# Greasy Prolines and a Lone Arginine: Fitting a Nanobody to Lysozyme

Some protein surfaces offer a binder little to hold by charge or hydrogen bonding. This patch of lysozyme, an enzyme that breaks down bacterial cell walls, is one of them. It is rich in proline and other greasy side chains, with an arginine at one edge. Greasy contact is easy to propose here, but the side chains must also fit against a rigid, uneven surface. The binder is a nanobody, a single antibody domain that reaches its target mainly through three loops, CDR1, CDR2 and CDR3.

Every structure and every binding effect described here comes from computation, not from an experiment.

Target, lysozyme: MKNLKDWIKKQEAFKSHPYLDTVGKLTIGWGRNIEDNGISKDEADYLFDNDFARCQRELAPFPWYVNSPQNVQDALMNMCFNLGIGRLLGFRKMIMALTAKDYTKAAIEALDSKWAEQVGQRAKDVALMMRQG

Starting nanobody: QVQLQESGGGLVQAGGSLRLSCAGSGRTSSVILMAWFRQAPGKEREFVSSIDLVTGATVYRDSVKGRFTIARDNAANAVYLQMNSLKPEDTAVYYCAAIDSDDGARYWGQGTQVTVSS

In silico complex, binder last:
């Protein structure tokens, strides 16, 4: 190997999902023992930026997202980050309201959900954001 | 279940045009959006354009605005992507996607190759 980093990565092999190493420690990636070592704030920020960008890409095809005001886009990004795009697309009445550019009704429909019951104040904050706050 | 079939790909010189077609079949009643994505070798699949099947509203990635046009066929469950002023950077496999309203399920075609030569 001409590059030590490449040699180590080849020996560790990449694992995208957690696994137990030979002594039973939760490990991921290029052999990171996350049970004992965790992740740093910088690493968490990197993961966050990737997850944030994923939500943007997942929402990009939808006219009701792209054509909405920034405050509504921020609310939808918050929901997508929390729920994932699949569950978000199940908010049919909210999406109908967004399509009609009725953001007051969209906020009401977002609150009329199991998600809102589960997350409590977060849902109220998001709904307020849709209404321009 | 939705089945998607792309067609219309090929080799074209820079500045040329191609028209991609995507036909949908099967259980399509809950499909709310049809879209085109593309993937160049070694890169992630990226959004190109979409059309809302209820309203007709469209979205384009910035790099294709003014060059590409998405439209649906009057026969429903089919979309076209008219690609004009093609650039070598547009070279990719183009995939048709359908997005279901119930749980966000995404259905993909097998893809059609577009190659733009300089």
């Amino acid at each position: 190997m001409k590059n030590l980093k490449d040699w180590i990565k080849k020996q560790e092999a990449f694992k995208s999902h957690p696994y137990l190493d030979t002594v039973g420690k939760l490990t991921i990636g290029w052999g990171r023992n996350i049970e004992d070592n965790g992740i740093s704030k910088d690493e968490a920020d990197y993961l966050f930026d990737n997850d944030f960008a994923r939500c943007q890409r997942e929402l990009a095809p939808f006219p009701w997202y792209v054509n909405s005001p920034q405050n509504v886009q921020d609310a939808l990004m918050n929901m997508c980050f929390n729920l994932g795009i699949g569950r978000l697309l199940g908010f049919r009445k909210m999406i109908m309201a967004l399509t009609a550019k009725d953001y007051t009704k969209a906020a009401i429909e977002a609150l009329d959900s199991k998600w809102a019951e589960q997350v409590g104040q977060r849902a109220k904050d998001v709904a307020l954001m849709m209404r321009q706050g | 279940q939705v089945q998607l079939q792309e067609s219309g790909g090929g080799l074209v010189q820079a500045g040329g045009s191609l028209r991609l077609s995507c036909a949908g079949s099967g259980r399509t009643s809950s499909v709310i959006l049809m879209a085109w994505f593309r993937q160049a070798p070694g890169k992630e699949r990226e959004f190109v354009s979409s059309i809302d099947l209820v309203t007709g509203a469209t979205v384009y990635r910035d790099s294709v605005k003014g060059r590409f046009t998405i439209a649906r066929d009057n026969a429903a469950n089919a979309v076209y992507l008219q690609m004009n002023s093609l650039k070598p950077e547009d070279t990719a496999v183009y995939y048709c996607a359908a997005i279901d309203s119930d749980d966000g399920a995404r259905y993909w075609g097998q893809g059609t190759q577009v190659t733009v030569s300089s």

Residues are numbered sequentially along each chain, not by an antibody scheme. In the starting model, the binder's L33 (CDR1) packs against the target's P61 and F62, while framework residue F47 covers A60 and P61. From CDR2, S50 packs on P61 and hydrogen-bonds to its backbone, D52 and A57 lean on P63, and V59 reaches P63 and V66. In CDR3, I99 meets F62, D102 forms a salt bridge with the target's R92, and R106 hydrogen-bonds to the backbone of E58. Each design below changes two binder residues in the current lead, the best design so far.

## 1. T55S/A57G

Both edits trim CDR2. T55 sits at the edge of the interface, just within reach of the target's T99, and A57 packs on P63. T55S removes a methyl group, and A57G removes the whole side chain.

Predicted binding is improved, and this design becomes the current lead. S55 still grazes T99, G57 now only brushes P63, and F47 loses its contact with A60. The gain comes despite thinner contact, so the contacts don't explain it, and the two edits can't be separated.

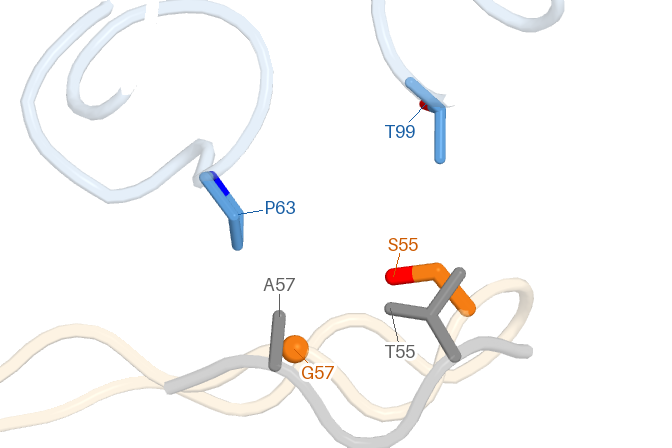
Close-up of T55S/A57G, with the old side chains in gray, the new ones in orange and the target's P63 and T99 in blue. Here and below, any dashes link polar atoms that lie close in one sampled model; the discussion ignores those that don't recur across predictions.

## 2. V59L/S101Y

V59, in CDR2, packs on the target's P63 and V66. S101, in CDR3, lies at the fringe of R92. V59L lengthens a greasy side chain, and S101Y swaps a small polar residue for a large aromatic one.

The pair is predicted to be strongly harmful, so the current lead stays. Yet L59 touches more than V59 did, adding P61 and F62, and Y101 skims L89, G90 and R92. One possible reason is that the added bulk fits poorly, even where it finds neighbors.

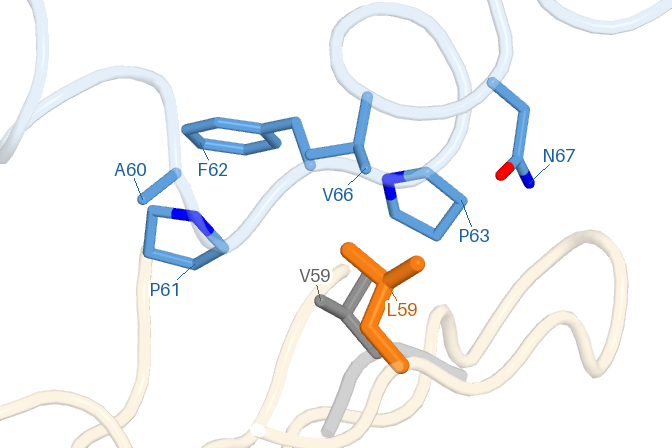
Close-up of V59L beside the target's A60, P61, F62, P63, V66 and N67.

## 3. S55M/V59I

Here S55, which grazes the target's T99, becomes a long, flexible methionine. V59, still packed on P63 and V66, becomes isoleucine, a close relative with one more carbon.

This design is expected to reduce affinity by a large margin, and it is dropped. The model no longer places the binder dependably, so there are no new contacts to interpret. Both edits add greasy bulk, which may be more than this part of CDR2 can accommodate.

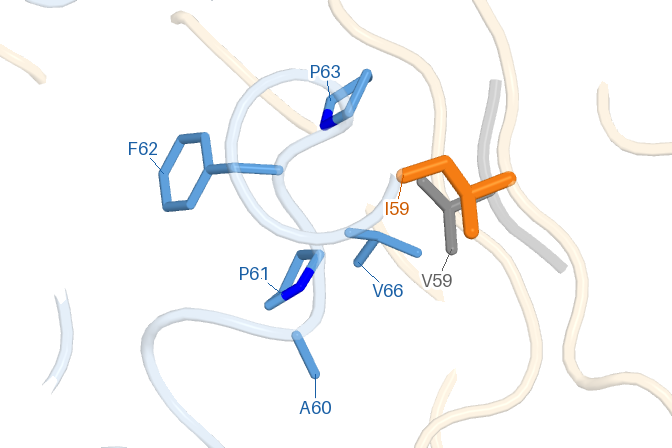
Close-up of V59I with the target's A60, P61, F62, P63 and V66.

## 4. G57A/R106L

G57A restores the starting residue at a position that now only brushes the target's P63. R106, near the end of CDR3, has slipped to the margin of E58, and R106L replaces its positive charge with a greasy side chain.

Predicted binding is sharply reduced, and the current lead is kept. The binder's placement becomes uncertain, leaving no contacts to compare. Alanine was tolerated at position 57 in the starting design, so its return is not an obvious culprit, but the pair doesn't settle which edit matters.

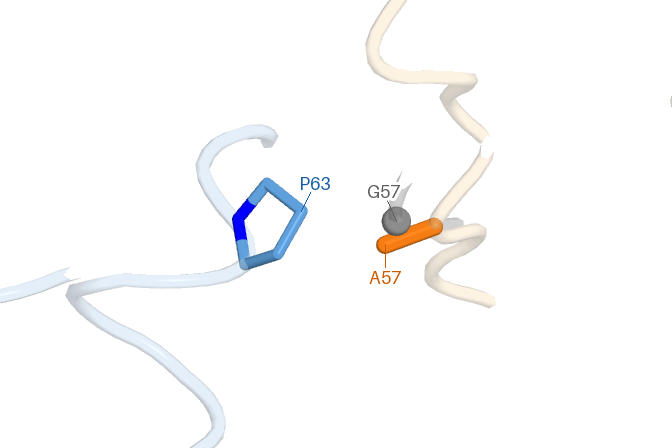
Close-up of G57A near the target's P63.

## 5. G104Y/R106M

G104 is a bare spot in CDR3 that skirts the target's G86 and L89. G104Y gives it a large aromatic side chain. R106M replaces the arginine at the edge of E58 with an uncharged, flexible residue.

On paper Y104 does well: it packs on G86, L89, G90 and R92 and hydrogen-bonds to R92. M106 holds nothing steadily. Even so, the design is predicted to be far worse than the current lead, which remains in place. The contacts don't explain the loss, a reminder that more touching is not the same as better predicted binding.

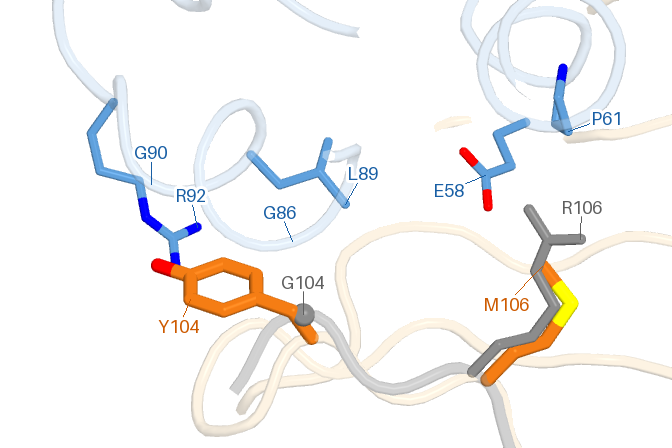
Close-up of G104Y/R106M with the target's E58, P61, G86, L89, G90 and R92.

## 6. S55N/S101E

S55N puts a larger polar side chain near the target's T99. S101E places a negative charge close to the positively charged R92, where S101 makes only slight contact.

The opposite charges might look inviting, but the pair is predicted to be very harmful and is not carried forward. The model finds no reliable placement, so it can't show whether E101 ever meets R92. The cause stays open.

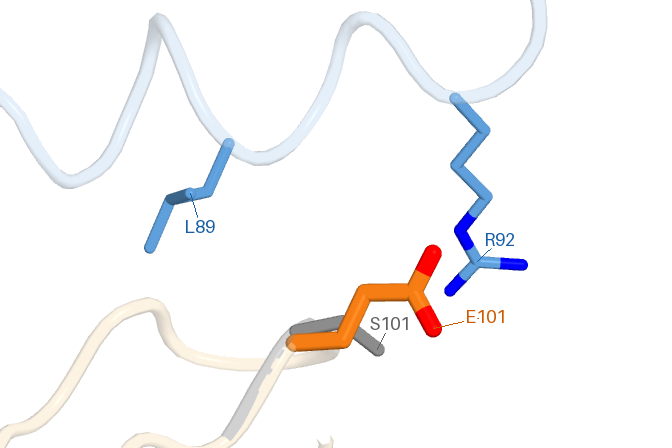
Close-up of S101E near the target's L89 and R92.

## 7. S29D/R106W

S29, in CDR1, has no steady contact with the target, and S29D gives it a negative charge. R106W exchanges the arginine at the margin of E58 for a broad aromatic side chain.

The design is expected to enhance affinity and becomes the current lead. W106 now packs on the target's P61, and I99 gains a contact with L89. D29 still touches nothing steadily. An aromatic face against a proline is a plausible source of the gain, though the pair doesn't prove it.

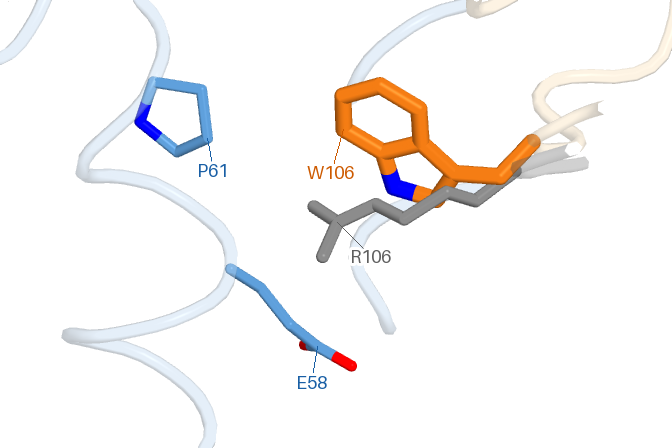
Close-up of R106W with the target's E58 and P61.

## 8. V54F/D103N

Neither V54 in CDR2 nor D103 in CDR3 has a steady partner on the target. V54F introduces an aromatic ring, and D103N removes a negative charge while keeping a similar shape.

Predicted binding improves again, and both edits are carried forward in the new current lead. N103 comes just close enough to graze the target's G86, while F54 still makes no steady contact. So little direct contact doesn't account for the gain, and neither edit can claim it.

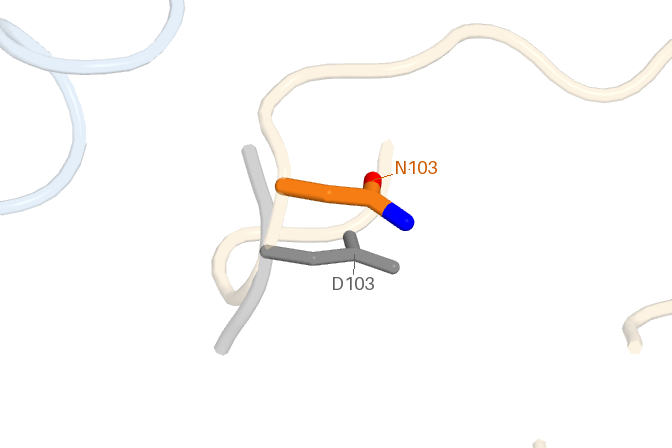
Close-up of D103N, with no target residue close enough to be drawn.

## 9. V59L/S101Q

V59L returns in the new background, where V59 packs on the target's P61 as well as P63 and V66. This time its partner is S101Q, which puts a longer polar side chain near R92.

The result is a plain reduction in predicted binding, and the current lead holds. L59 keeps V59's contacts and adds F62. Q101 packs on L89 and R92 and hydrogen-bonds to the backbone of L89. As before, extra contacts come with a poorer prediction, perhaps because the larger side chains fit less comfortably.

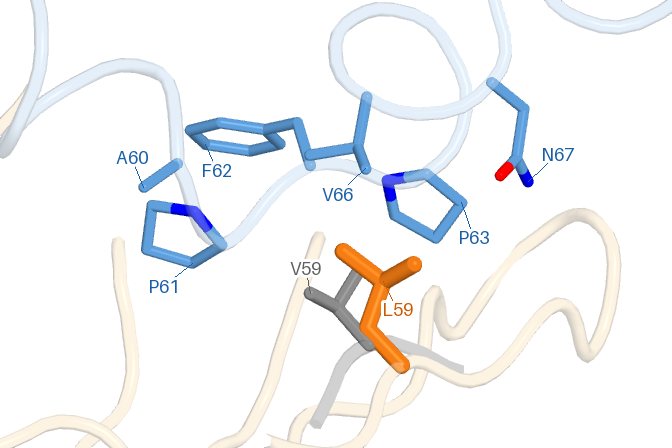
Close-up of V59L in the newer background, with the target's A60, P61, F62, P63, V66 and N67.

## 10. S30G/A105R

These edits fall away from the main contacts. S30 in CDR1 and A105 in CDR3 both lack steady contact with the target. S30G removes a small polar side chain, and A105R adds a long, positively charged one.

Predicted binding is essentially unchanged, so the pair is not adopted. Neither G30 nor R105 gains a steady contact, which fits the flat result.

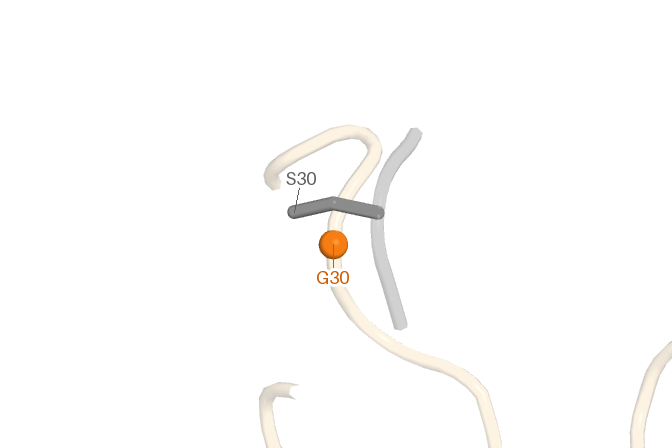
Close-up of S30G, with no target residue close enough to be drawn.

## 11. D52K/I99P

D52, in CDR2, packs on the target's P63, and D52K reverses its charge. I99, in CDR3, packs on F62 and L89, and I99P replaces a flexible greasy side chain with a rigid ring.

The design is predicted to be much worse, and the current lead is retained. The binder settles in a different pose, with K52 against the target's R57 and P99 against Q56. Two positive charges close together would tend to repel, a likely weakness of this new arrangement.

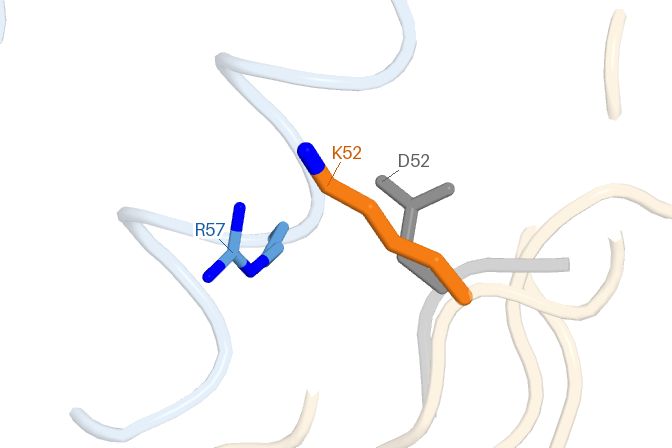
Close-up of D52K near the target's R57, with the old binder laid onto the new pose.

## 12. I32E/S50Y

I32, in CDR1, packs on the target's L89. S50, in CDR2, packs on P61 and hydrogen-bonds to its backbone. I32E trades a greasy side chain for a charged one, and S50Y turns a small residue into a bulky aromatic.

A large drop in predicted binding follows, and neither edit is kept. No trustworthy placement emerges. A charge in place of the greasy side chain facing L89 is one plausible problem, but S50Y may matter as much.

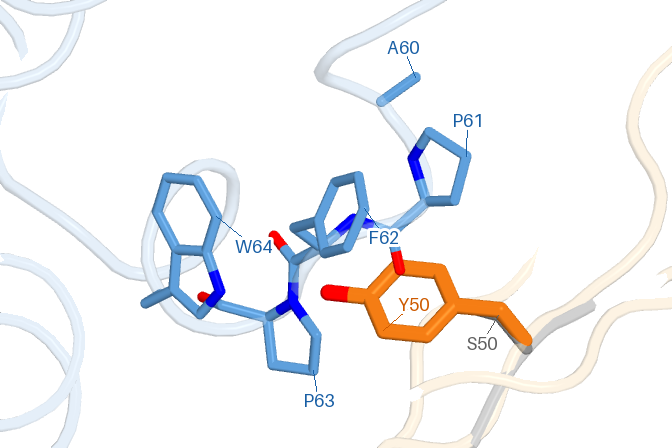
Close-up of S50Y with the target's A60, P61, F62, P63 and W64, the variant laid onto the earlier design's pose.

## 13. G57L/W106V

G57 brushes the target's P63, and G57L offers that proline a greasy side chain. W106 packs on P61, and W106V cuts it down to a small greasy residue.

The combination is predicted to be roughly neutral, so the current lead stays as it is. L57 does pack on P63, but V106 has no steady contact, V59 lets go of P61, and I99 lets go of L89. Gains and losses may offset each other. The result also leaves open how much W106 itself contributes.

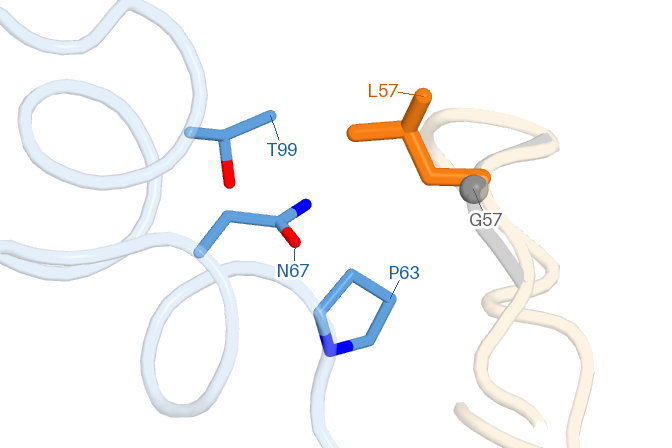
Close-up of G57L with the target's P63, N67 and T99.

## 14. L33F/S55I

L33 lies in the middle of the greasy patch, packed on the target's P61 and F62. L33F makes it aromatic and larger. S55I puts a branched greasy side chain where serine only grazes T99.

Predicted binding falls steeply, and the edits are set aside. The binder can't be placed with confidence, so the lost fit can't be seen directly. Both new side chains are bulkier, and crowding is a reasonable guess.

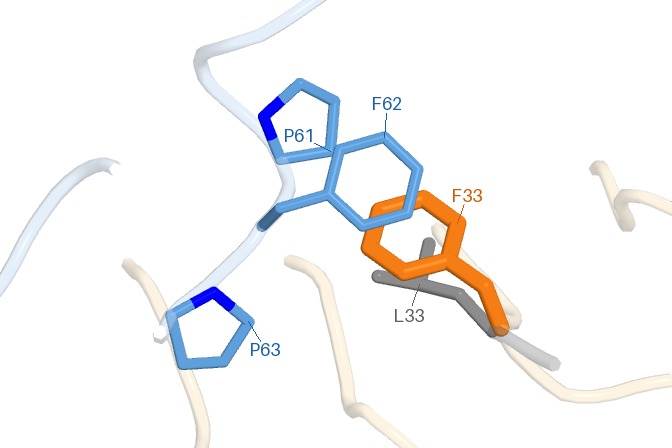
Close-up of L33F with the target's P61, F62 and P63, the variant laid onto the earlier design's pose.

## 15. T58V/V59L

T58 touches the target's P63 only lightly, and T58V replaces its hydroxyl with a methyl group. Beside it, V59L appears once more, in place of a valine packed on P61, P63 and V66.

This pair, too, is expected to reduce affinity greatly, and the current lead is unchanged. V58 still makes only light contact with P63, while L59 again adds F62. The contact pattern looks no poorer, so it doesn't explain the size of the loss.

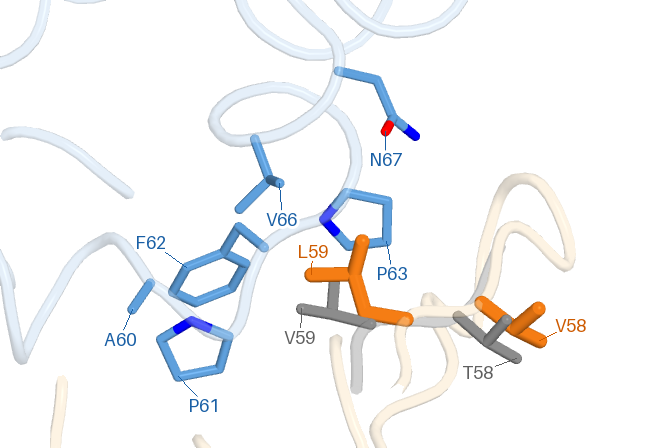
Close-up of T58V/V59L with the target's A60, P61, F62, P63, V66 and N67.

## 16. L33I/G57F

L33I keeps position 33 greasy but moves the branch closer to the backbone. G57F sets a large aromatic ring beside the target's P63, which G57 only brushes.

The design is predicted to be far weaker and goes no further. F57 packs on P63, F47 regains A60, and the backbones of S101 and D102 hydrogen-bond to the target's R92. Against that, I33 keeps F62 but loses P61, I32 and I99 both lose L89, and V59 loses P61. The lost greasy contacts may outweigh the gains.

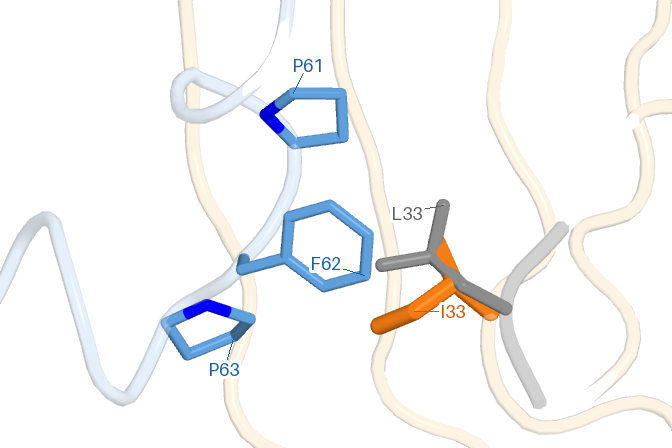
Close-up of L33I with the target's P61, F62 and P63.

## 17. I32T/S50R

I32T replaces the greasy side chain on the target's L89 with a smaller, more polar one. S50R puts a long, positively charged side chain where serine packs on P61 and hydrogen-bonds to its backbone.

Predicted binding is again much reduced, and the current lead survives. The model gives no firm placement. Arginine's size and charge seem ill suited to this greasy spot, though I32T could also be responsible.

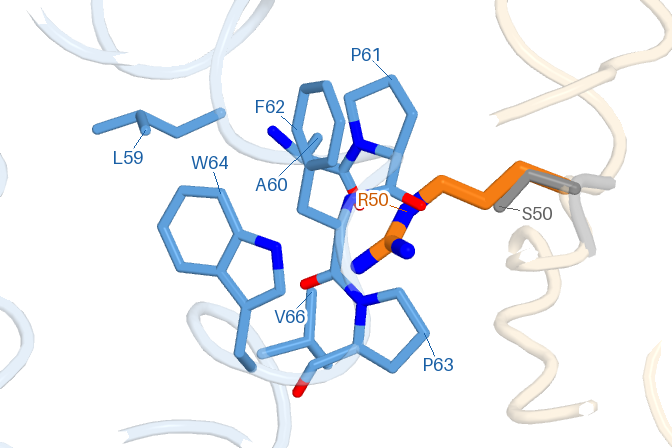
Close-up of S50R with the target's L59, A60, P61, F62, P63, W64 and V66, the variant laid onto the earlier design's pose.

## 18. L33T/S50T

L33T makes the center of the patch smaller and more polar. S50T is gentler, adding one methyl group to the serine on the target's P61.

The pair is predicted to be severely harmful and is not adopted. T50 keeps both the packing on P61 and the hydrogen bond to its backbone, but T33 holds only F62. The pose shifts: D52 hydrogen-bonds to T99, S101 packs on R92, and W106 moves from P61 to F62, while I32 loses L89. The loss of greasy surface at position 33 is a likely contributor.

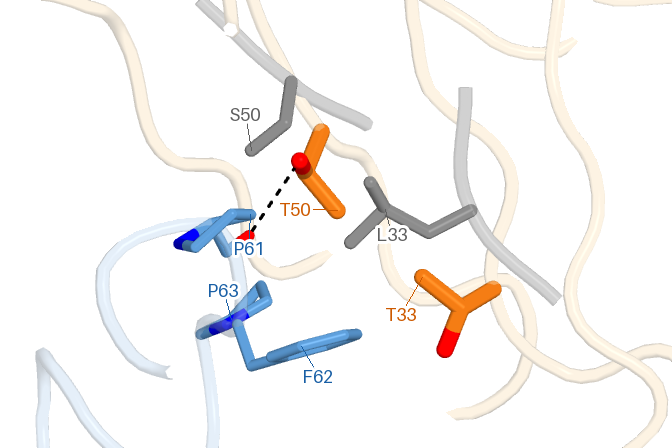
Close-up of L33T/S50T with the target's P61, F62 and P63.

## The best design

The overall best is the lead from design 8, which carries S29D, V54F, T55S, A57G, D103N and W106. Its predicted binding is far better than the starting nanobody's.

Final nanobody: QVQLQESGGGLVQAGGSLRLSCAGSGRTDSVILMAWFRQAPGKEREFVSSIDLFSGGTVYRDSVKGRFTIARDNAANAVYLQMNSLKPEDTAVYYCAAIDSDNGAWYWGQGTQVTVSS

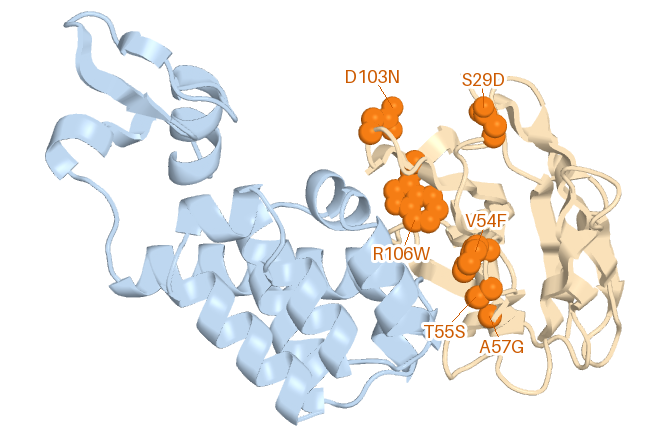
The whole final complex, with the target in pale blue, the binder in pale orange and the side chains that differ from the start shown as orange spheres.

## What this target wants from a binder

The predictions favor a compact, greasy surface built around the target's P61, F62, P63 and L89. L33 sits at its center: phenylalanine, isoleucine and threonine all accompany large losses there. I32 appears to belong against L89, since designs with glutamate or threonine do badly. I99 covers F62 and L89, and F47 adds packing on P61, though F47 was never changed and I99 only once.

At position 59, valine is the safest choice. Leucine loses in three pairings and isoleucine in one, even though leucine consistently gains contacts. S50 combines a small side chain with a hydrogen bond to the backbone of P61, and tyrosine, arginine and threonine all appear in much weaker designs. Serine also looks preferable at 55 and 101, where every larger replacement tried from the lead comes with a loss. These edits always had partners, so each lesson is a tendency, not a proof.

Other positions are less settled. Tryptophan at 106 arrives with a gain and packs on P61, yet valine there is neutral when paired with G57L. Glycine at 57 also arrives with a gain, but leucine may be tolerated. The benefits that came with S29D, V54F and D103N have no clear explanation in the contacts.

What the predictions advise against is adding bulk merely to touch more of the target, putting charge or polarity into the greasy center, and placing positive charge near the target's arginines. On this surface, fit appears to count for more than the amount of contact.